The target is DNA polymerase III PolC from Staphylococcus, possibly a single domain of it: MAMTNQEKFKVLADQIKIANQLDSEFLEQSELNRVDVSTADRSWIFQITFPYFLSIENYLLFINAIQEEFKSIAKVSCNFTIQNKANQDEYAIKYFSYCIDQTKLSPKVKGQLKQKKLIMSGDVLKVMCQNDVERNHFDKACNGSLIKAYQQCGFDISGIIFETDSVGTEDDLASLEAHIQQEDEQSAREATEKIRKNES

The starting binder is a nanobody, numbered sequentially along its chain: QVQLQESGGGLVQAGGSLRLSCAASGTIFSLLNVGWYRQAPGKEREFVATIFSLGLIIYADSVKGRFTISRDNAKNTVYLQMNSLKPEDTAVYYCAVSGRSLGGKLYWGQGTQVTVSS

In silico complex, binder last:
């Protein structure tokens, strides 16, 4: 007789050696629903159901354990479904830095975003920006990739929006635009310089 | 040193069956993850199925429902039962083992040819 999805998850947790770090009720109620396998690019996607959100610390332990166990065989990723989303707002804030890291944003933009004040308003995550120029910059740069990262972790938030925390003056906006442009130009020069050095 | 011996390949008509075997020696078999891979002429080697040391089984989508992987730890052997074979299953089939006792590296057998005629 085939194993249940709960039995499959328990075997997975034992295989990746994470079972003793998970609460026993969590371990018993979690499910491995399936593994989607693309043979062309050796990508394995584990479709997993958790009974509730893990702490970010335990989530990172789980993700690192599963990737480390199979790294010689496959590129591993996970898609999570969370049965009980109680306290989703608190978890969404705690997962922010991780979800930023799953995007393809530049390290500079990631660093800037991780410093922003976050507010949950209903099921919308608000990222508070200094002014309209910064808001537009982050909104364009993220272009929906951040909410996709949250969805892969099992969050059911309806949106991520960028808002201003206060009204900036004309001088503040001009200074910020110049600074962003200067940083973009400096980053391009630094990238060009690294290419020249590597070519030698 | 791990040694792998594949057997069971051959020529079979479409719709037929074959059973591949992979015997391992030189290490503790019950700790190994054992998989099957295949390589058709002119193509890259692709994953077919694996059975992990604690019994987790993963199949490629192209073989689900037709192929069954199993292990017999008493005989240090993994089997791949291949049913409902198609011409596109024609390939050299390789056994591969991994596990923490092997430093996380894959170790390969020599391969066995499977040819499915239409």
């Amino acid at each position: 007789m085939a194993m249940t999805n709960q039995e499959k998850f328990k075997v997975l947790a034992d295989q990746i050696k994470i079972a003793n770090q998970l609460d026993s009720e969590f371990l018993e109620q979690s499910e491995l629903n399936r593994v989607d396998v693309s043979t062309a690019d050796r990508s394995w996607i584990f479709q997993i159901t958790f009974p509730y959100f893990l702490s970010i610390e335990n989530y990172l332990l789980f993700i690192n354990a599963i990737q480390e166990e199979f790294k010689s065989i496959a590129k591993v990723s996970c898609n999570f479904t969370i049965q009980n989303k109680a306290n989703q707002d608190e978890y969404a804030i705690k997962y922010f830095s991780y979800c930023i890291d799953q995007t393809k944003l530049s390290p500079k933009v990631k660093g800037q975003l991780k410093q922003k004040k976050l507010i949950m308003s209903g099921d919308v995550l608000k990222v508070m920006c200094q002014n309209d120029v910064e808001r537009n910059h982050f909104d364009k740069a993220c272009n929906g990739s951040l909410i996709k990262a949250y969805q892969q972790c099992g969050f059911d938030i309806s949106g991520i929006i960028f808002e201003t925390d206060s009204v900036g003056t004309e001088d503040d906006l001009a200074s910020l635009e110049a600074h962003i442009q200067q940083e973009d130009e400096q980053s391009a020069r630094e990238a060009t310089e690294k290419i020249r050095k590597n070519e030698s | 040193q791990v040694q792998l011996q594949e057997s069971g390949g051959g020529l079979v008509q479409a719709g037929g069956s074959l059973r591949l075997s992979c015997a391992a020696s030189g290490t503790i078999f019950s700790l190994l993850n054992v998989g099957w891979y295949r390589q058709a002429p002119g193509k890259e080697r692709e994953f077919v199925a694996t059975i992990f040391s604690l019994g987790l089984i993963i199949y490629a989508d192209s073989v689900k429902g037709r192929f069954t992987i199993s292990r017999d730890n008493a005989k240090n052997t993994v089997y791949l039962q291949m049913n409902s074979l198609k011409p596109e299953d024609t390939a050299v089939y390789y056994c591969a083992v991994s596990g923490r006792s092997l430093g996380g590296k894959l170790y390969w057998g020599q391969g066995t040819q499977v040819t499915v005629s239409s």

All structures and binding outcomes here are computed predictions, and none has been tested by experiment.

## Mutant 1: position 57

The swap p.Ile57Thr, in the binder's CDR2 loop, is predicted to boost binding. Neither side chain keeps a steady contact with the target, so the effect is probably indirect. The neighboring binder residue Leu56 now settles against the target's Lys8, Leu12 and Leu32, while the binder's Phe52 loses touch with the target's Ile73. This mutant becomes the current lead.

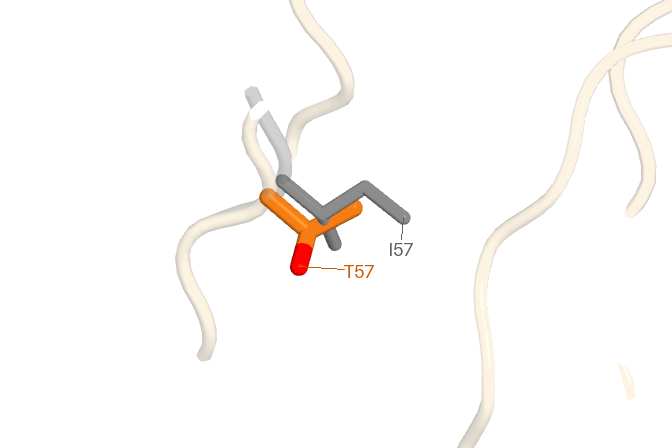
The site of p.Ile57Thr, with the old side chain gray and the new one orange; target residues, blue in the close-ups, are too distant to appear here. In every panel, a dashed line is a polar contact in that particular model; the description keeps to bonds found in a majority of the models.

## Mutant 2: position 53

In the same loop, p.Ser53Ala is predicted to diminish binding. Serine hydrogen-bonds to Gln15, on a target helix, whereas alanine can do so only through its backbone. The likely cost is a hydroxyl group removed with nothing to replace it. The lead keeps Ser53.

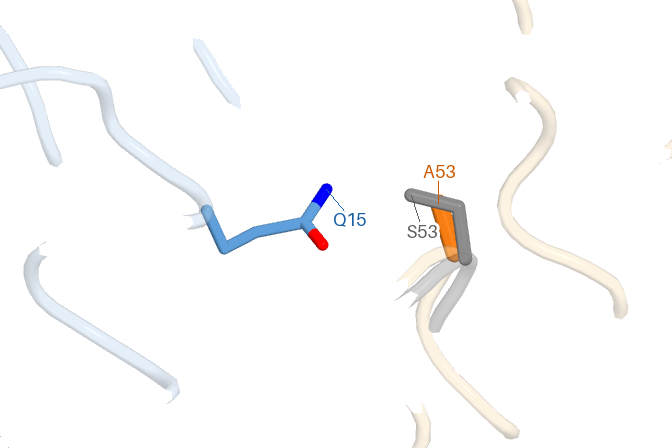
The swap p.Ser53Ala beside the target's Gln15.

## Mutant 3: position 54

The CDR2 swap p.Leu54Thr is predicted to be very harmful and is dropped. Leucine rests against the target's Asp14 and Gln15 and makes a backbone hydrogen bond to Gln15. Threonine retains only the packing against Gln15, and the binder's Leu56 loses the target's Leu32. Threonine branches close to the backbone, which may disfavor the shape this loop needs.

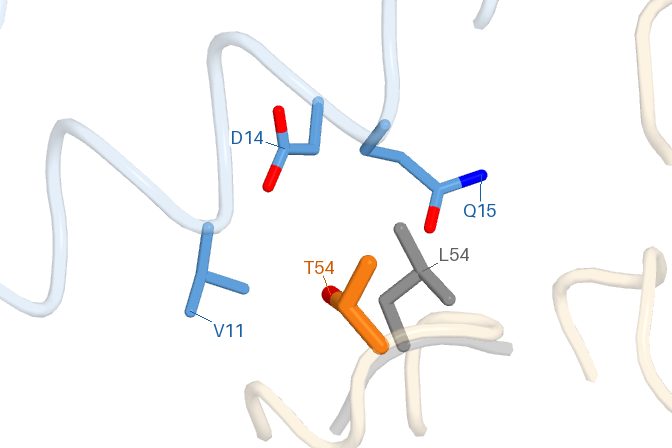
The swap p.Leu54Thr with the target's Val11, Asp14 and Gln15.

## Mutant 4: positions 52 and 56

Together, p.Phe52Val + p.Leu56Glu are predicted to diminish binding sharply, and neither is kept. In the current lead, Phe52 lies against the target's Gln15, Trp44 and Phe70, and Leu56 against its Lys8, Leu12 and Leu32. The mutant cannot be placed reliably on the target. Shrinking one hydrophobic side chain and charging another could each be costly, but the pair does not separate them.

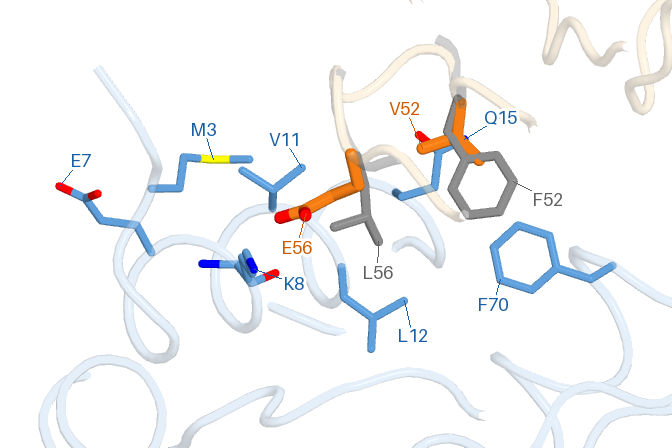
The swaps p.Phe52Val + p.Leu56Glu laid onto the earlier pose, near target residues including Lys8, Leu12, Gln15 and Phe70.

## Mutant 5: positions 54 and 58

The CDR2 pair p.Leu54Gly + p.Ile58Val is predicted to be helpful and becomes the current lead. Glycine gives up leucine's packing but preserves the backbone hydrogen bond to the target's Gln15. Valine, like isoleucine, covers the target's strand residues Val35 and Trp44.

Nearby, the binder's Asn33 gains a hydrogen bond to the target's Glu69. The binder's Phe52 trades Gln15 for Phe46 on the target, and its Leu56 trades Leu32 for Val11. Glycine's flexibility may let the loop settle better, though this mutant cannot credit either swap alone.

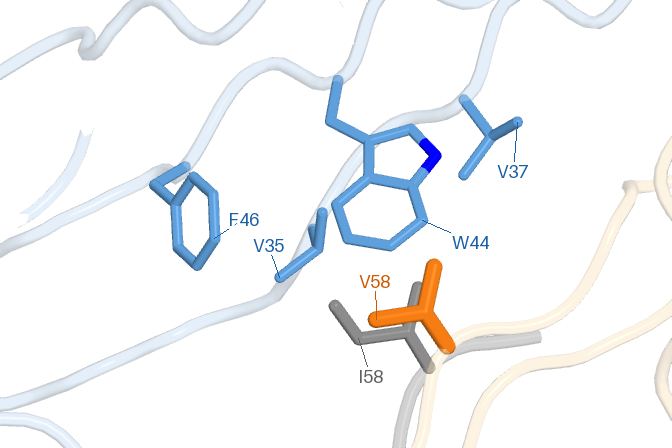
The swap p.Ile58Val with the target's Val35, Val37, Trp44 and Phe46.

## Mutant 6: positions 33 and 56

Combining p.Asn33Ser + p.Leu56Ile is predicted to be harmless, with no gain, so the lead stands. In CDR1, the shorter serine keeps asparagine's hydrogen bond to the target's Gln15 but no longer reaches Glu69 or Ile73. Isoleucine holds the target's Lys8, Val11 and Leu12 and adds Leu32. The binder's Phe52 gains the target's Leu12, while Gly54 loses its bond to Gln15. These gains and losses may offset one another.

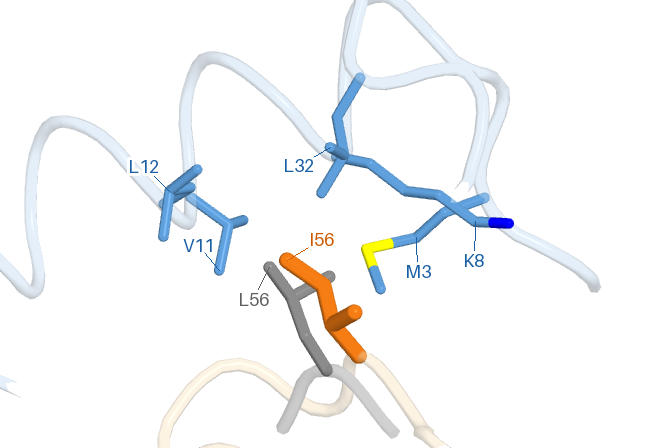
The swap p.Leu56Ile among the target's Met3, Lys8, Val11, Leu12 and Leu32.

## Mutant 7: position 52

With p.Phe52Leu, the prediction is a boost in binding, and this mutant takes over as the current lead. Leucine keeps the target's Trp44 and Phe70 but gives up Phe46. The binder also loses the bond from Asn33 to the target's Glu69 and the packing of Ser98 against Ile73. Since contacts are only lost, they do not explain the gain; leucine may simply fit this aromatic patch more comfortably.

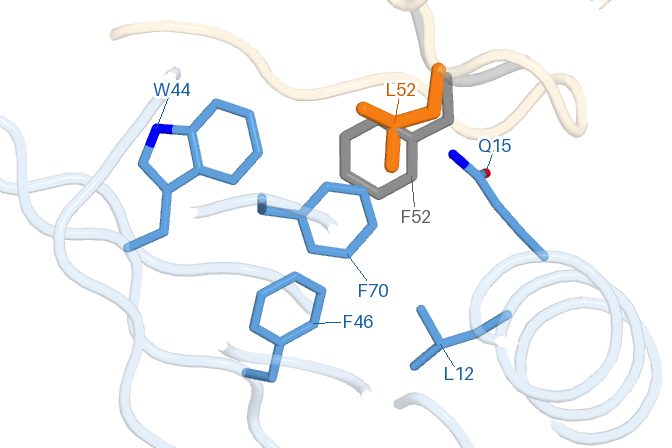
The swap p.Phe52Leu with the target's Leu12, Gln15, Trp44, Phe46 and Phe70.

## Mutant 8: position 52

The swap p.Leu52Asn is predicted to do severe harm and is discarded. Leucine's contacts with the target's Trp44 and Phe70 give way to a complex with no dependable arrangement. Asparagine is close to leucine in size, which suggests that polarity is the problem: burying an amide against aromatic rings strips away its water without supplying good hydrogen-bond partners.

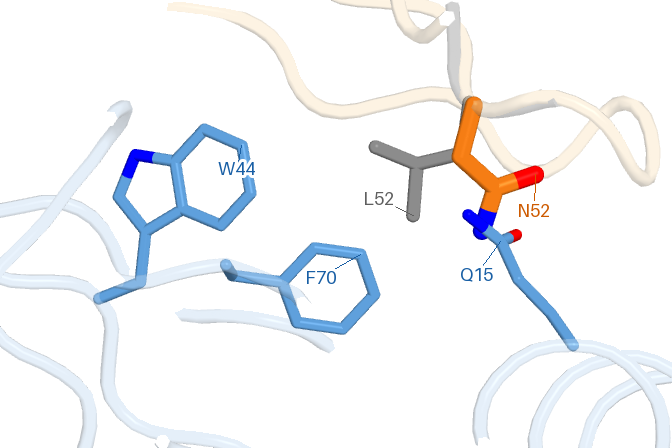
The swap p.Leu52Asn laid onto the earlier pose, beside the target's Gln15, Trp44 and Phe70.

## Mutant 9: position 52

On its own, p.Leu52Val is predicted to diminish binding, so Leu52 stays. Valine touches the target's Gln15 and Phe70 but misses Trp44. The binder's Leu56 gains the target's Leu32, and Ser98 replaces Asn33 against the target's Ile73. Valine has suitable hydrophobic chemistry but appears too short to span both aromatic rings.

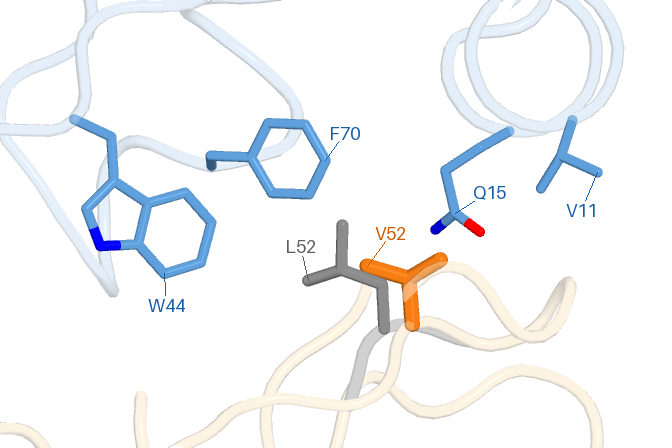
The swap p.Leu52Val with the target's Val11, Gln15, Trp44 and Phe70.

## Mutant 10: position 52

A large drop in binding is predicted for p.Leu52Gln, which is not kept. Glutamine leaves the target's Trp44 and Phe70 to lean against Gln15 and hydrogen-bond with it. The binder's Asn33 loses the target's Gln15 and Ile73, and its Thr50 loses Trp44, although Lys64 gains a bond to the backbone of the target's Val35. New hydrogen bonds seem a poor exchange for hydrophobic cover here.

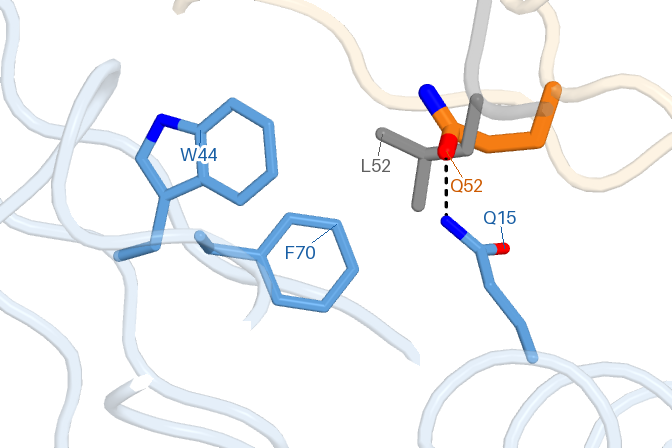
The swap p.Leu52Gln with the target's Gln15, Trp44 and Phe70.

## Mutant 11: positions 56 and 98

The pair p.Leu56Lys + p.Ser98Asp is predicted to be very harmful, leaving the lead unchanged. Leu56 nestles against the target's Lys8, Val11 and Leu12, while Ser98, in CDR3, only grazes its Ser72 and Ile73. No convincing complex emerges for the mutant. As in mutant 4, a charge at position 56 faces a largely hydrophobic patch, but Asp98 could also be responsible.

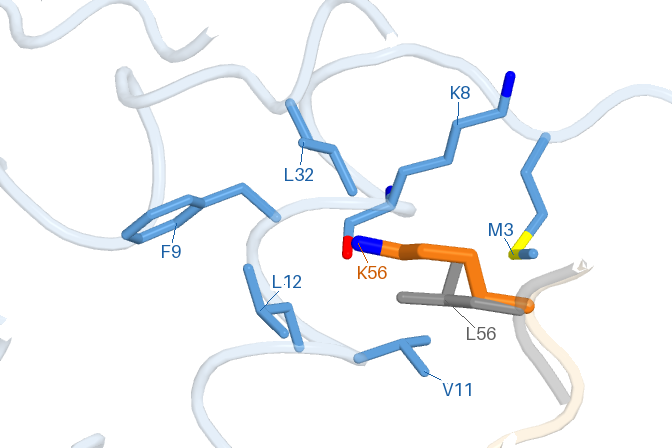
The swap p.Leu56Lys laid onto the earlier pose, near target residues including Lys8, Val11, Leu12 and Leu32.

## Mutant 12: positions 52 and 105

Binding is predicted to diminish greatly with p.Leu52Pro + p.Lys105Val, and both are set aside. The mutant's placement is too uncertain to yield contacts. Leu52 covers the target's Trp44 and Phe70, whereas Lys105, in CDR3, merely brushes its Ser72. Short, rigid proline is thus the likelier cause, although it is not tested alone.

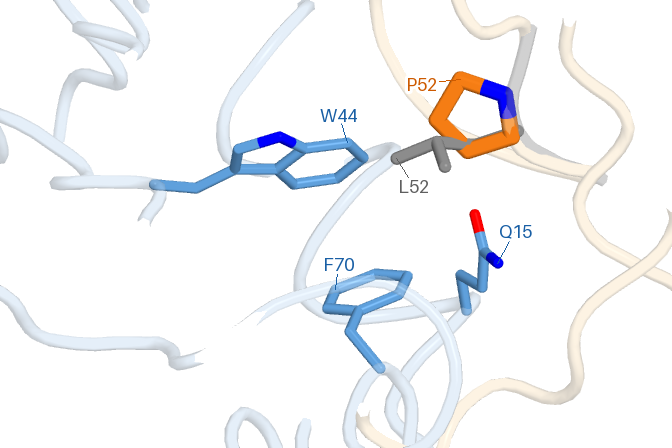
The swap p.Leu52Pro laid onto the earlier pose, beside the target's Gln15, Trp44 and Phe70.

## Mutant 13: position 58

The reversal p.Val58Ile is predicted to be harmless but no help, and the lead keeps valine. Both side chains lie against the target's Val35 and Trp44, and the binder's Ser98 regains the target's Ile73. This tolerance suggests that Gly54 supplies the gain in mutant 5, although position 52 now differs.

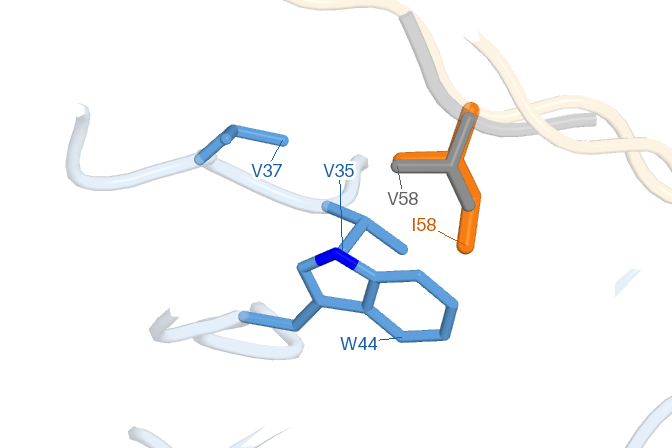
The swap p.Val58Ile with the target's Val35, Val37 and Trp44.

## Mutant 14: positions 100 and 106

In CDR3, p.Arg100Lys + p.Leu106Lys is predicted to leave binding about the same and is not adopted. Lys100 preserves arginine's salt bridge with the target's Glu69 without its close approach to the like-charged Lys17. Position 106 stays peripheral, skimming the target's Ser72 and Ile73 instead of Arg42 and Ser72, and the binder's Ser98 gains a hydrogen bond to Ser72. Either positive side chain seems adequate opposite Glu69.

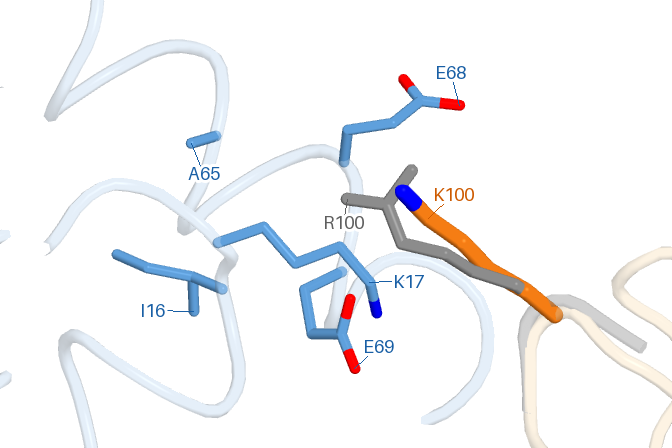
The swap p.Arg100Lys with target residues including Lys17, Glu68 and Glu69.

## Mutant 15: position 50

The CDR2 swap p.Thr50Ile is predicted to be neutral, so threonine remains. Isoleucine keeps the contact with the target's Trp44 and extends to Ile73. There appears to be room for a larger hydrophobic group, but an added contact does not guarantee an advantage.

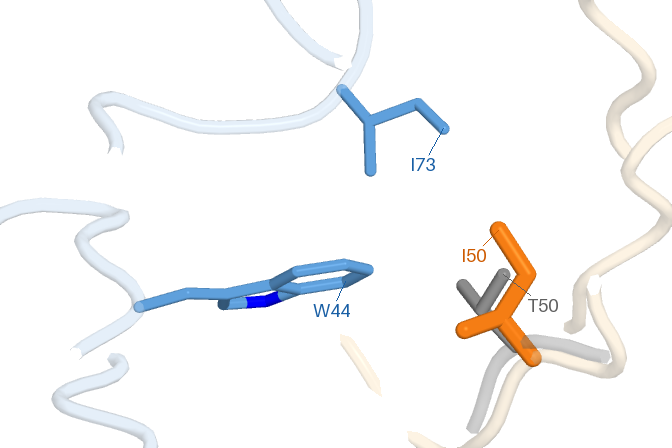
The swap p.Thr50Ile with the target's Trp44 and Ile73.

## Mutant 16: positions 53 and 104

Little change in binding is predicted for p.Ser53Lys + p.Gly104Pro, and the lead stands. Lysine lies along the target's Gln15 in place of serine's hydrogen bond, while proline, like glycine, hardly reaches the target's Ser72 from CDR3. The binder's Leu56 gains the target's Leu32, and Gly54 loses its bond to Gln15. Lysine's long hydrocarbon stem may compensate for the missing hydroxyl.

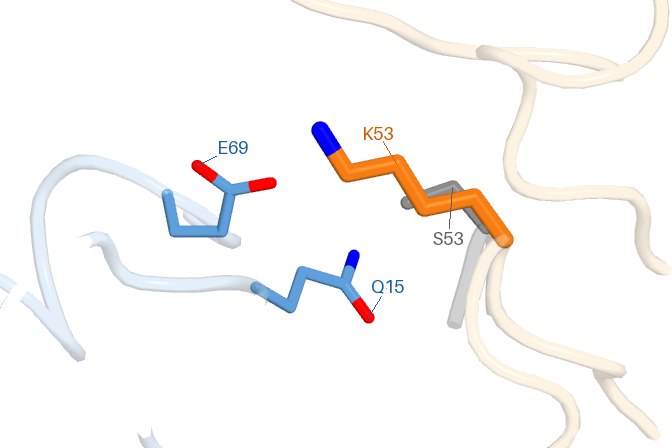
The swap p.Ser53Lys with the target's Gln15 and Glu69.

## Mutant 17: position 53

The swap p.Ser53Leu is predicted to be harmless, without improving on the current lead, and is not kept. Leucine replaces serine's hydrogen bond to the target's Gln15 with a backbone bond and side-chain packing. Again the binder's Leu56 gains the target's Leu32, and Gly54 loses its bond to Gln15. Packing may supply what alanine lacks in mutant 2, although that mutant comes from an earlier lead.

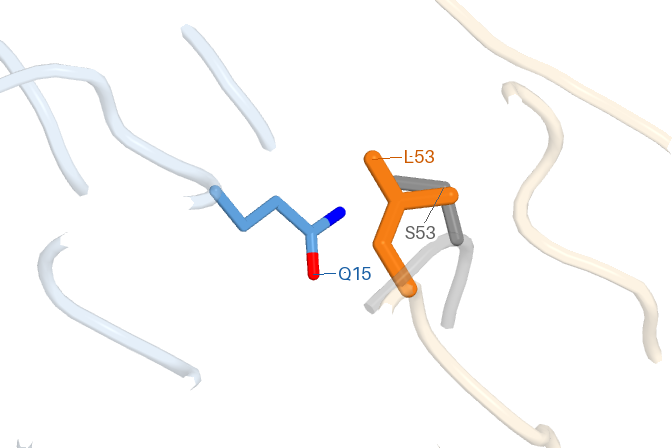
The swap p.Ser53Leu beside the target's Gln15.

## What the predictions favor

The best design is mutant 7, carrying p.Phe52Leu + p.Leu54Gly + p.Ile57Thr + p.Ile58Val: QVQLQESGGGLVQAGGSLRLSCAASGTIFSLLNVGWYRQAPGKEREFVATILSGGLTVYADSVKGRFTISRDNAKNTVYLQMNSLKPEDTAVYYCAVSGRSLGGKLYWGQGTQVTVSS

It is predicted to bind far better than the starting nanobody, and its interface is modelled with confidence.

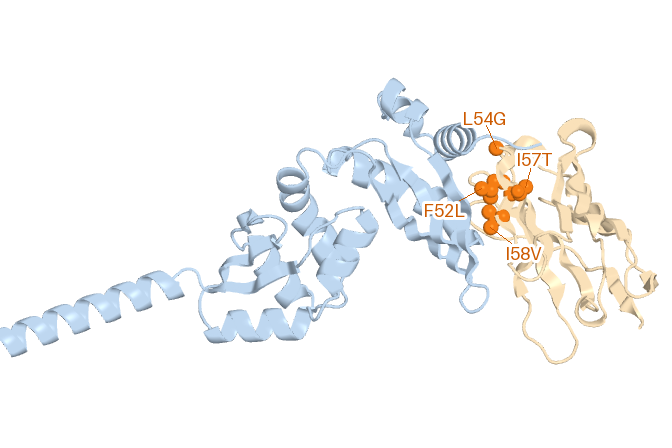
The final complex, with the target pale blue, the binder pale orange and the side chains that differ from the start as orange spheres.

The predictions favor hydrophobic cover for the target's Trp44 and its surroundings, supplied mainly by CDR2. Leucine is the best residue tried at binder position 52, where it spans the target's Trp44 and Phe70. Valine or isoleucine at 58 covers Val35 and Trp44, threonine or isoleucine at 50 meets Trp44, and the unvaried framework residue Phe47 lies against Val37 and Trp44. Leucine at 56, or probably isoleucine, suits the target's helical patch of Lys8, Val11 and Leu12.

Polar contacts border this core. The target's Gln15 hydrogen-bonds with the binder's Asn33, Ser53 and Gly54 backbone, though a longer side chain that rests against it also serves at 53. Arginine or lysine at 100 pairs with the target's Glu69. Glycine at 54 and threonine at 57 are favored, probably for their influence on the loop.

The swaps to avoid are polar or undersized residues at 52, threonine at 54 and alanine at 53. Proline at 52 and either charge at 56 also look unfavorable, although they are seen only alongside other swaps.